Minibinder variants against a bacterial DUF433 domain-containing protein

The starting design is a helical minibinder of 85 residues with no reliably predicted position on its target, a bacterial DUF433 domain-containing protein. All structures and outcomes described here are computed, and none comes from an experiment.

Target sequence, which may be a single domain of the protein: MDHWIDCEAVERHPEVVSGAWVFRGTRVPVAALFESLRDDASIHDFLEWFPGIERWQIDAVLEYGASISGGTPVR

Starting design: MNVEEYPERLREKIEFYKEKAGLTDELVDTIYDILENAETDYEKDRLIISLLAKYMSPSLARVVGYAIYTVAEMLMKQLEADLAQ

Co-folded model of the target and the binder:
């Protein structure tokens, strides 16, 4: 999906994970964060498992997801 | 890091995931062989995930497989950067 187009922490390329959105500079799909959290892993656990990902990237993804999920209250 | 250190560093990283994900020694050896084989670089993560999916849920297999591949790729990039110096 193209909902992540405005998120600086992520990117996509046709040849990387079949064009899925990945954390910028890695081949780790954004979905992996949500799957990890769904399985009760902490953000600290995720960072330990994926050393190429920085905390700001996770924060950006979560904040971006919150903004588009809540109907985008701009106030 | 130098060329001689890379295999040891890779083994250490794979051992970390072996303990965290409860992998067998046989499975770790197979993953190590996949990572060391240069023939299918762009498919290594997919091969590891497909292997892991035989022994764990698809969700866990993806997380573990992406983690192992990412660490291996980081070590190789670090080696390449150090050699270019």
């Amino acid at each position: 999906m193209d909902h992540w187009i405005d998120c600086e922490a992520v990117e996509r390329h046709p040849e990387v994970v079949s064009g899925a959105w990945v954390f910028r500079g890695t081949r780790v799909p954004v979905a992996a964060l949500f799957e990890s959290l769904r399985d009760d892993a902490s953000i600290h656990d995720f960072l330990e498992w994926f050393p190429g990902i920085e905390r700001w990237q996770i924060d950006a993804v979560l904040e971006y997801g919150a903004s588009i999920s809540g109907g985008t209250p701009v106030r | 890091m130098n060329v001689e250190e890379y295999p040891e560093r890779l083994r250490e990283k794979i051992e970390f995931y072996k303990e965290k994900a409860g992998l067998t020694d046989e499975l770790v050896d197979t993953i190590y062989d996949i990572l060391e084989n240069a023939e299918t670089d762009y498919e290594k993560d997919r091969l590891i995930i497909s292997l892991l999916a035989k022994y764990m849920s698809p969700s866990l297999a993806r997380v573990v497989g992406y983690a192992i591949y990412t660490v291996a790729e980081m070590l190789m990039k670090q080696l390449e950067a150090d050699l270019a110096q």

Each variant is made from the template, meaning the best design so far, and is compared with it. The starting design is the first template, and mutations are always in the binder.

Variant 1. K20W in helix 1 and S59L in helix 4 are together disfavored by the calculation. Both exchange a polar side chain for a larger hydrophobic one. The binder has no dependable placement before or after, so contacts cannot explain the result, and neither mutation can be blamed alone.

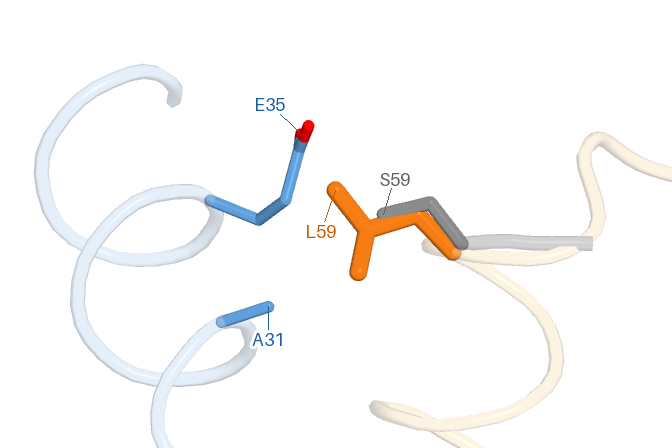
S59L near target Ala31 and Glu35, with the old binder laid onto the new pose; close-ups show the old side chain in gray, the new one in orange and target residues in blue. Only one of the repeated predictions is pictured each time, with dashes for its possible hydrogen bonds; the description keeps to bonds found in a majority of the models.

Variant 2. A67L, in helix 4, is disfavored relative to the starting design. Leucine needs considerably more room than alanine, so crowding is a possible cause, but neither design is placed firmly enough to show it. The template keeps Ala67.

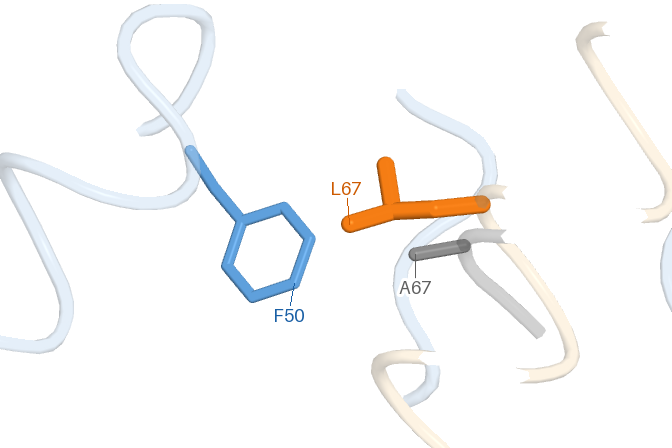
A67L beside target Phe50, with the old binder superimposed on the new pose.

Variant 3. With K20M in helix 1 and Y69W in helix 4, the calculation disfavors the design. The first mutation removes a positive charge and the second enlarges an aromatic side chain. How the binder sits remains uncertain, leaving no contacts to interpret, and both mutations are dropped.

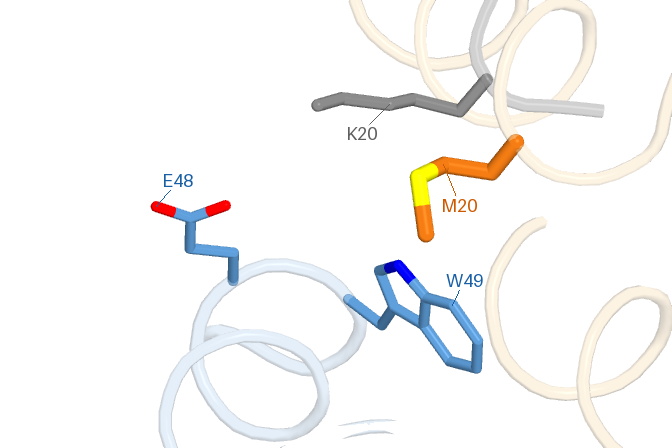
K20M with target Glu48 and Trp49.

Variant 4. V63R, in helix 4, is strongly favored by the calculation. The binder, previously unsettled, now takes a well-defined position. Its Arg63 forms a salt bridge with target Asp39, hydrogen bonds to target Ser36, and lies against that serine and the target's Trp49 and Phe50. Arginine probably suits this spot because its long side chain can rest along aromatic rings while its charged tip reaches polar partners, which valine cannot do. This variant becomes the template.

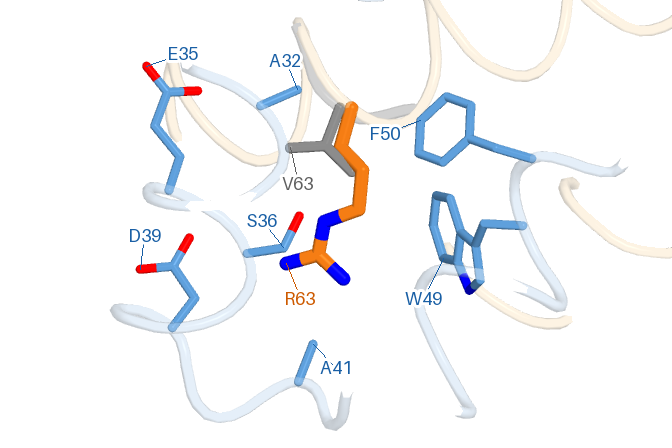
V63R among target Ala32, Glu35, Ser36, Asp39, Ala41, Trp49 and Phe50.

Variant 5. F16R, in helix 1, is heavily disfavored. In the template, Phe16 rests against target Glu48 and Trp49; with arginine there, the binder can no longer be placed with confidence. A nearby glutamate might seem a natural partner for arginine, but the result suggests that the charge is poorly accommodated here, whether beside the tryptophan or within the binder's own fold.

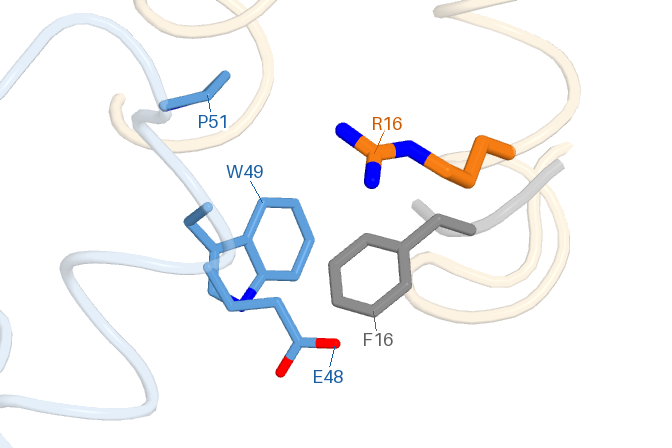
F16R with target Glu48, Trp49 and Pro51.

Variant 6. E73D shortens an acidic side chain in helix 4, and the calculation is indifferent to it. Binder Glu73 only grazes target Arg27, while Asp73 has no consistent contact with the target. There seems to be little to lose at this edge of the interface, and the template is unchanged.

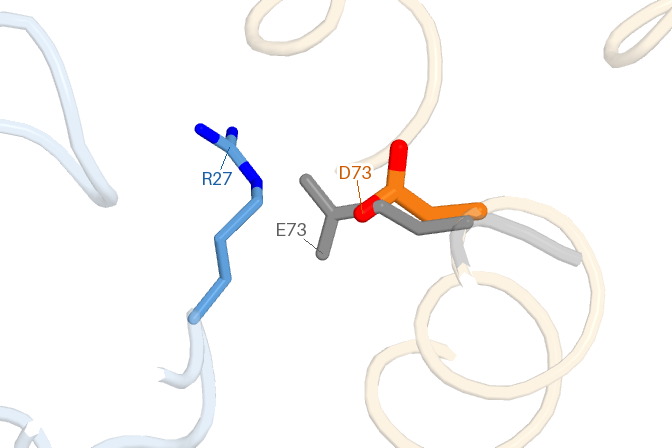
E73D near target Arg27.

Variant 7. R62K, an exchange of basic residues in helix 4, is disfavored by the calculation. Lys62 preserves the salt bridge that Arg62 makes with target Glu35, but binder Ser59 stops packing against that glutamate. Positive charge alone therefore appears insufficient. Arginine's longer reach and broad, flat tip may hold this part of the interface in a better arrangement.

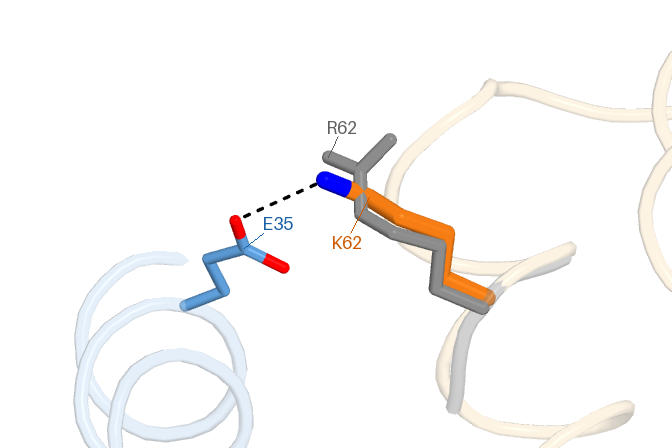
R62K beside target Glu35.

Variant 8. E73S is neither favored nor disfavored. The light touch of binder Glu73 on target Arg27 disappears, and serine finds no lasting partner. Since this mutation removes the charge as well as shortening the side chain, the template seems to need neither feature at this helix 4 position. Glu73 stays.

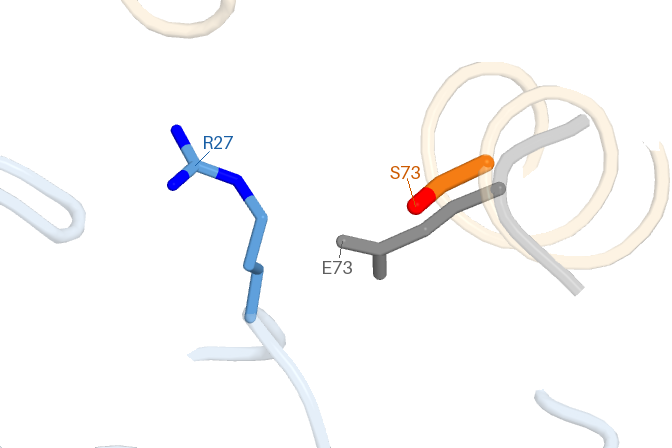
E73S near target Arg27.

Variant 9. F16M comes out about level with the template. Methionine does not maintain the contacts of binder Phe16 with target Glu48 and Trp49, yet their loss has no evident cost. The large penalty for F16R is thus more likely due to introducing arginine than to removing the ring. Phe16 is retained.

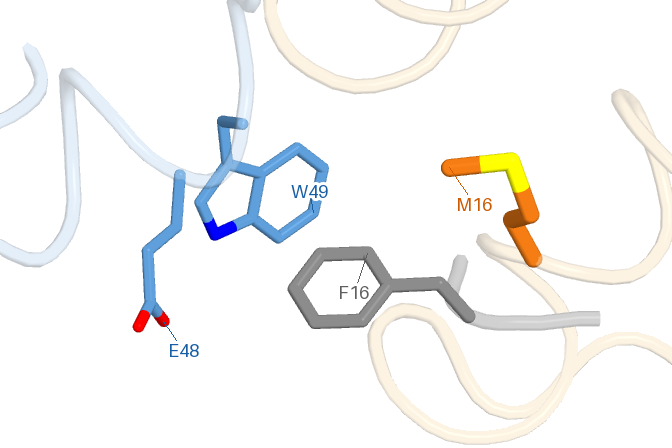
F16M with target Glu48 and Trp49.

Variant 10. When R62Q and V64E are combined in helix 4, the calculation strongly disfavors the result. In the template, Arg62 pairs with target Glu35 and Val64 sits against target Trp49, whereas the variant has no settled position. Glutamine cannot form the salt bridge, and glutamate brings a negative charge to a hydrophobic contact in an already acidic region of the target. Either could be harmful, and this variant does not separate them.

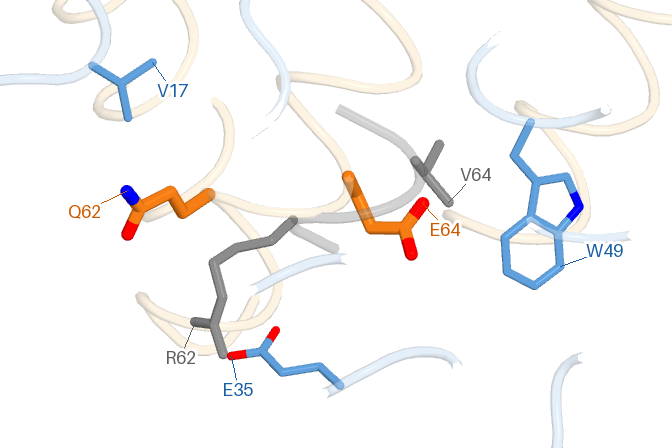
R62Q and V64E with target Val17, Glu35 and Trp49.

Variant 11. Y69V and M74Q, both in helix 4, are favored as a pair. Binder Tyr69 leans on target Arg27, which the smaller valine only brushes, and binder Glu73 now forms a salt bridge with that arginine. Gln74 keeps methionine's contact with target Pro51 and adds a hydrogen bond to its backbone. The gain could come from the extra room around the arginine or from the new hydrogen bond, and this comparison cannot tell which. Both mutations enter the template.

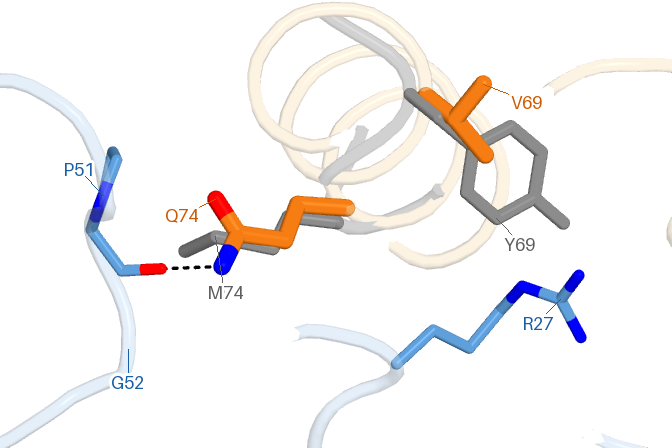
M74Q and Y69V with target Arg27, Pro51 and Gly52.

Variant 12. Q74N makes no appreciable difference to the calculation. The shorter amide loses both the hydrogen bond and the packing with target Pro51. Binder Val71 also leaves that proline, and binder Glu73 loses its salt bridge to target Arg27. Meanwhile, binder Tyr66 and Val69 settle against target Ala32 and Arg27, respectively. These gains may offset the losses, or the lost contacts may count for little. The template keeps Gln74.

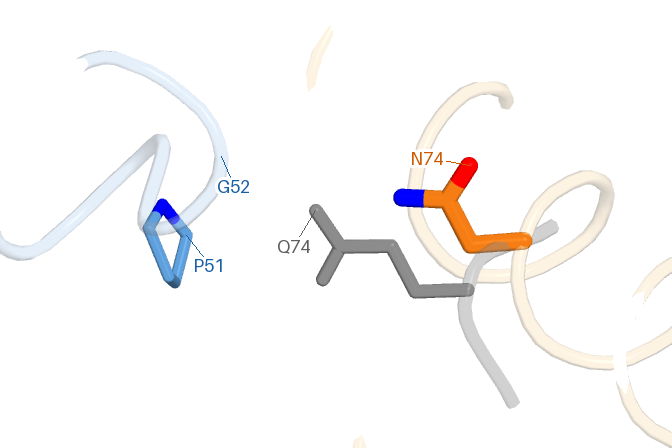
Q74N near target Pro51 and Gly52.

Variant 13. Y42D, in helix 3, is favored by the calculation. Binder Tyr42 hardly reaches target Ser18, whereas Asp42 hydrogen bonds to the backbone of target Val17 and Ser18 and forms a salt bridge with target Arg27. A short carboxylate is well suited to accepting hydrogen bonds from a loop's backbone amides, which, with the positive charge alongside, plausibly explains the gain. Binder Glu73 gives up its own bridge to that arginine. Asp42 is carried forward in the template.

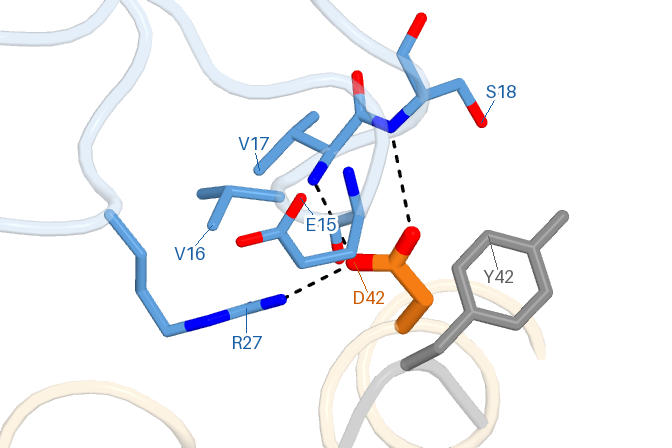
Y42D among target Glu15, Val16, Val17, Ser18 and Arg27.

Variant 14. For K13R, in helix 1, the calculation shows no clear preference. Binder Lys13 has no persistent target contact, while Arg13 hydrogen bonds to the backbone of target Glu48 and lies against target Pro51. Binder Val71 loses its contact with the same proline, so the mutation may simply trade one interaction for another. It is not adopted.

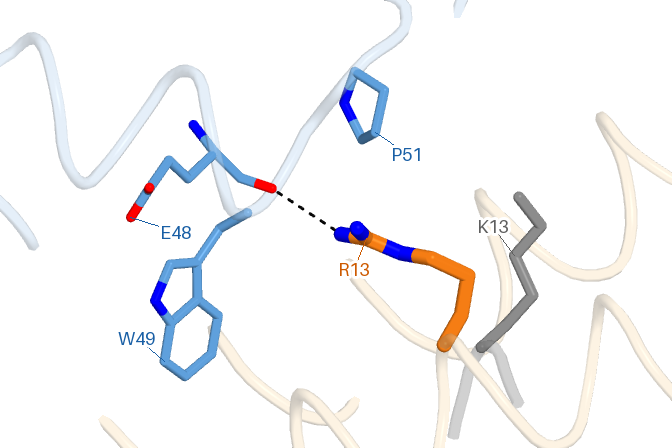
K13R with target Glu48, Trp49 and Pro51.

Variant 15. D41N, in helix 3, is effectively neutral. Aspartate and asparagine have nearly the same shape, and both rest against target Arg27. Despite that positive neighbor, a negative charge at binder position 41 seems dispensable, perhaps because binder Asp42 and Asp45 already pair with the arginine. The template retains Asp41.

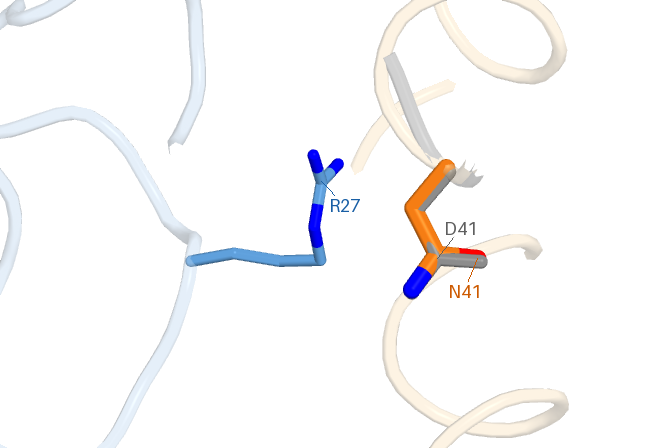
D41N beside target Arg27.

Variant 16. R62Y puts an aromatic ring in helix 4 and is sharply disfavored. Tyrosine cannot reproduce the salt bridge from binder Arg62 to target Glu35, and the placement of the whole binder becomes uncertain. Taken with the smaller penalty for lysine, this suggests that the position needs a positive charge and does best with arginine's geometry.

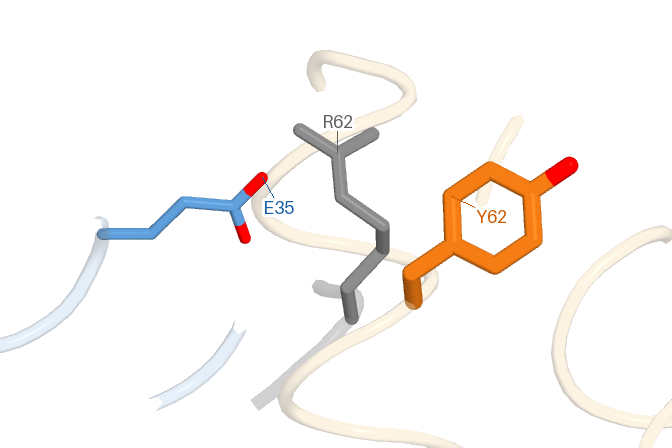
R62Y beside target Glu35.

Variant 17. T70A, in helix 4, leaves the design on a par with the template. Binder Thr70 skims target Arg27, Val28 and Pro51, and alanine still skims the first two. Elsewhere, binder Asp41 gains a salt bridge with target Arg27, while binder Gln74 loses its hydrogen bond to the backbone of target Pro51. Threonine's hydroxyl appears unnecessary, but removing it brings no advantage, and Thr70 stays.

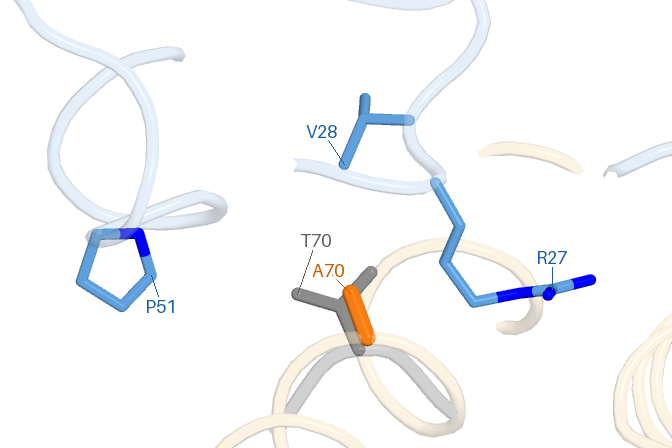
T70A with target Arg27, Val28 and Pro51.

Variant 18. K13R and D41N together are neither favored nor disfavored by the calculation. Each behaves as it does alone. Binder Arg13 reaches the target's Glu48 backbone and Pro51 as binder Val71 parts from the proline, and binder Asn41 stays against target Arg27. There is no sign that the mutations cooperate, and neither is kept.

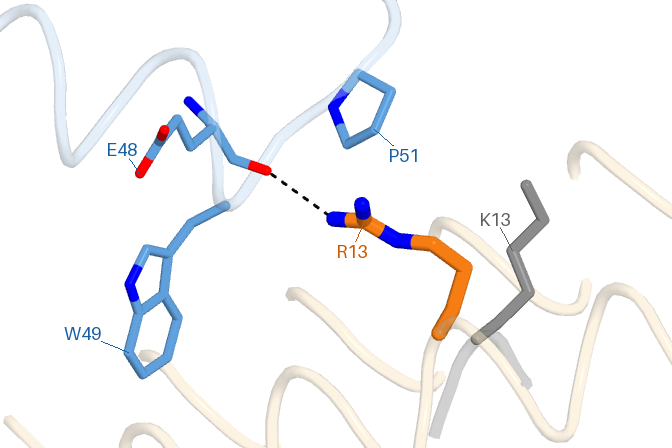
K13R in the double mutant, with target Glu48, Trp49 and Pro51.

Variant 19. Q74M restores the starting residue at this helix 4 position, and the calculation rates it about equal to the template. Methionine still lies against target Pro51 but cannot supply glutamine's hydrogen bond to the backbone. That bond therefore seems to add little, which points to Y69V as the likelier source of the gain in variant 11. The inference is tentative because the template has since acquired Asp42. Gln74 remains.

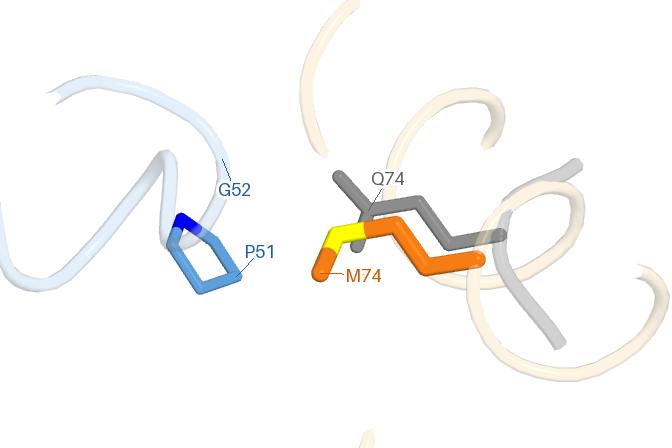
Q74M near target Pro51 and Gly52.

The best design overall is variant 13, which carries Y42D, V63R, Y69V and M74Q. The calculation strongly favors it over the starting design and predicts its interface with confidence.

Final design: MNVEEYPERLREKIEFYKEKAGLTDELVDTIYDILENAETDDEKDRLIISLLAKYMSPSLARRVGYAIVTVAEQLMKQLEADLAQ

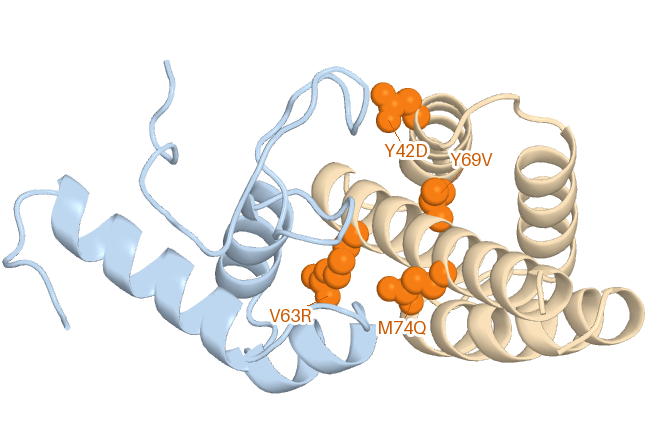
The whole final complex, with the target in pale blue, the binder in pale orange and the side chains that differ from the start as orange spheres.

Against this target, the predictions favor a binder that presents arginines from helix 4 to the acidic helical surface around target Glu35 and Asp39. Binder Arg63 brings the largest gain, combining a salt bridge to target Asp39 with a hydrogen bond to target Ser36 and packing on the nearby aromatic rings. Binder Arg62 pairs with target Glu35, and even lysine is a poorer choice there. The target's Arg27 calls for the opposite charge, supplied from helix 3 by binder Asp42 and Asp45. At position 42, aspartate is preferred to tyrosine and also engages the loop backbone at target Val17 and Ser18.

Target Trp49, Phe50 and Pro51 offer a largely nonpolar surface, covered in the modelled complex by binder Phe16, Tyr17, Lys20, Val64, Tyr66, Ala67 and Val71, though several of these are never varied alone. Position 16 accepts phenylalanine or methionine, alanine is preferred to leucine at 67 in the starting design, and valine probably suits 69 better than tyrosine. Binder positions 13, 41, 70, 73 and 74 tolerate the substitutions tried, so an added contact there need not mean tighter predicted binding. The changes to avoid, according to the predictions, are replacing Arg62, putting arginine at 16 and, on the weaker evidence of paired mutations, placing an acid at 64 or larger hydrophobic residues at 20, 59 or 69.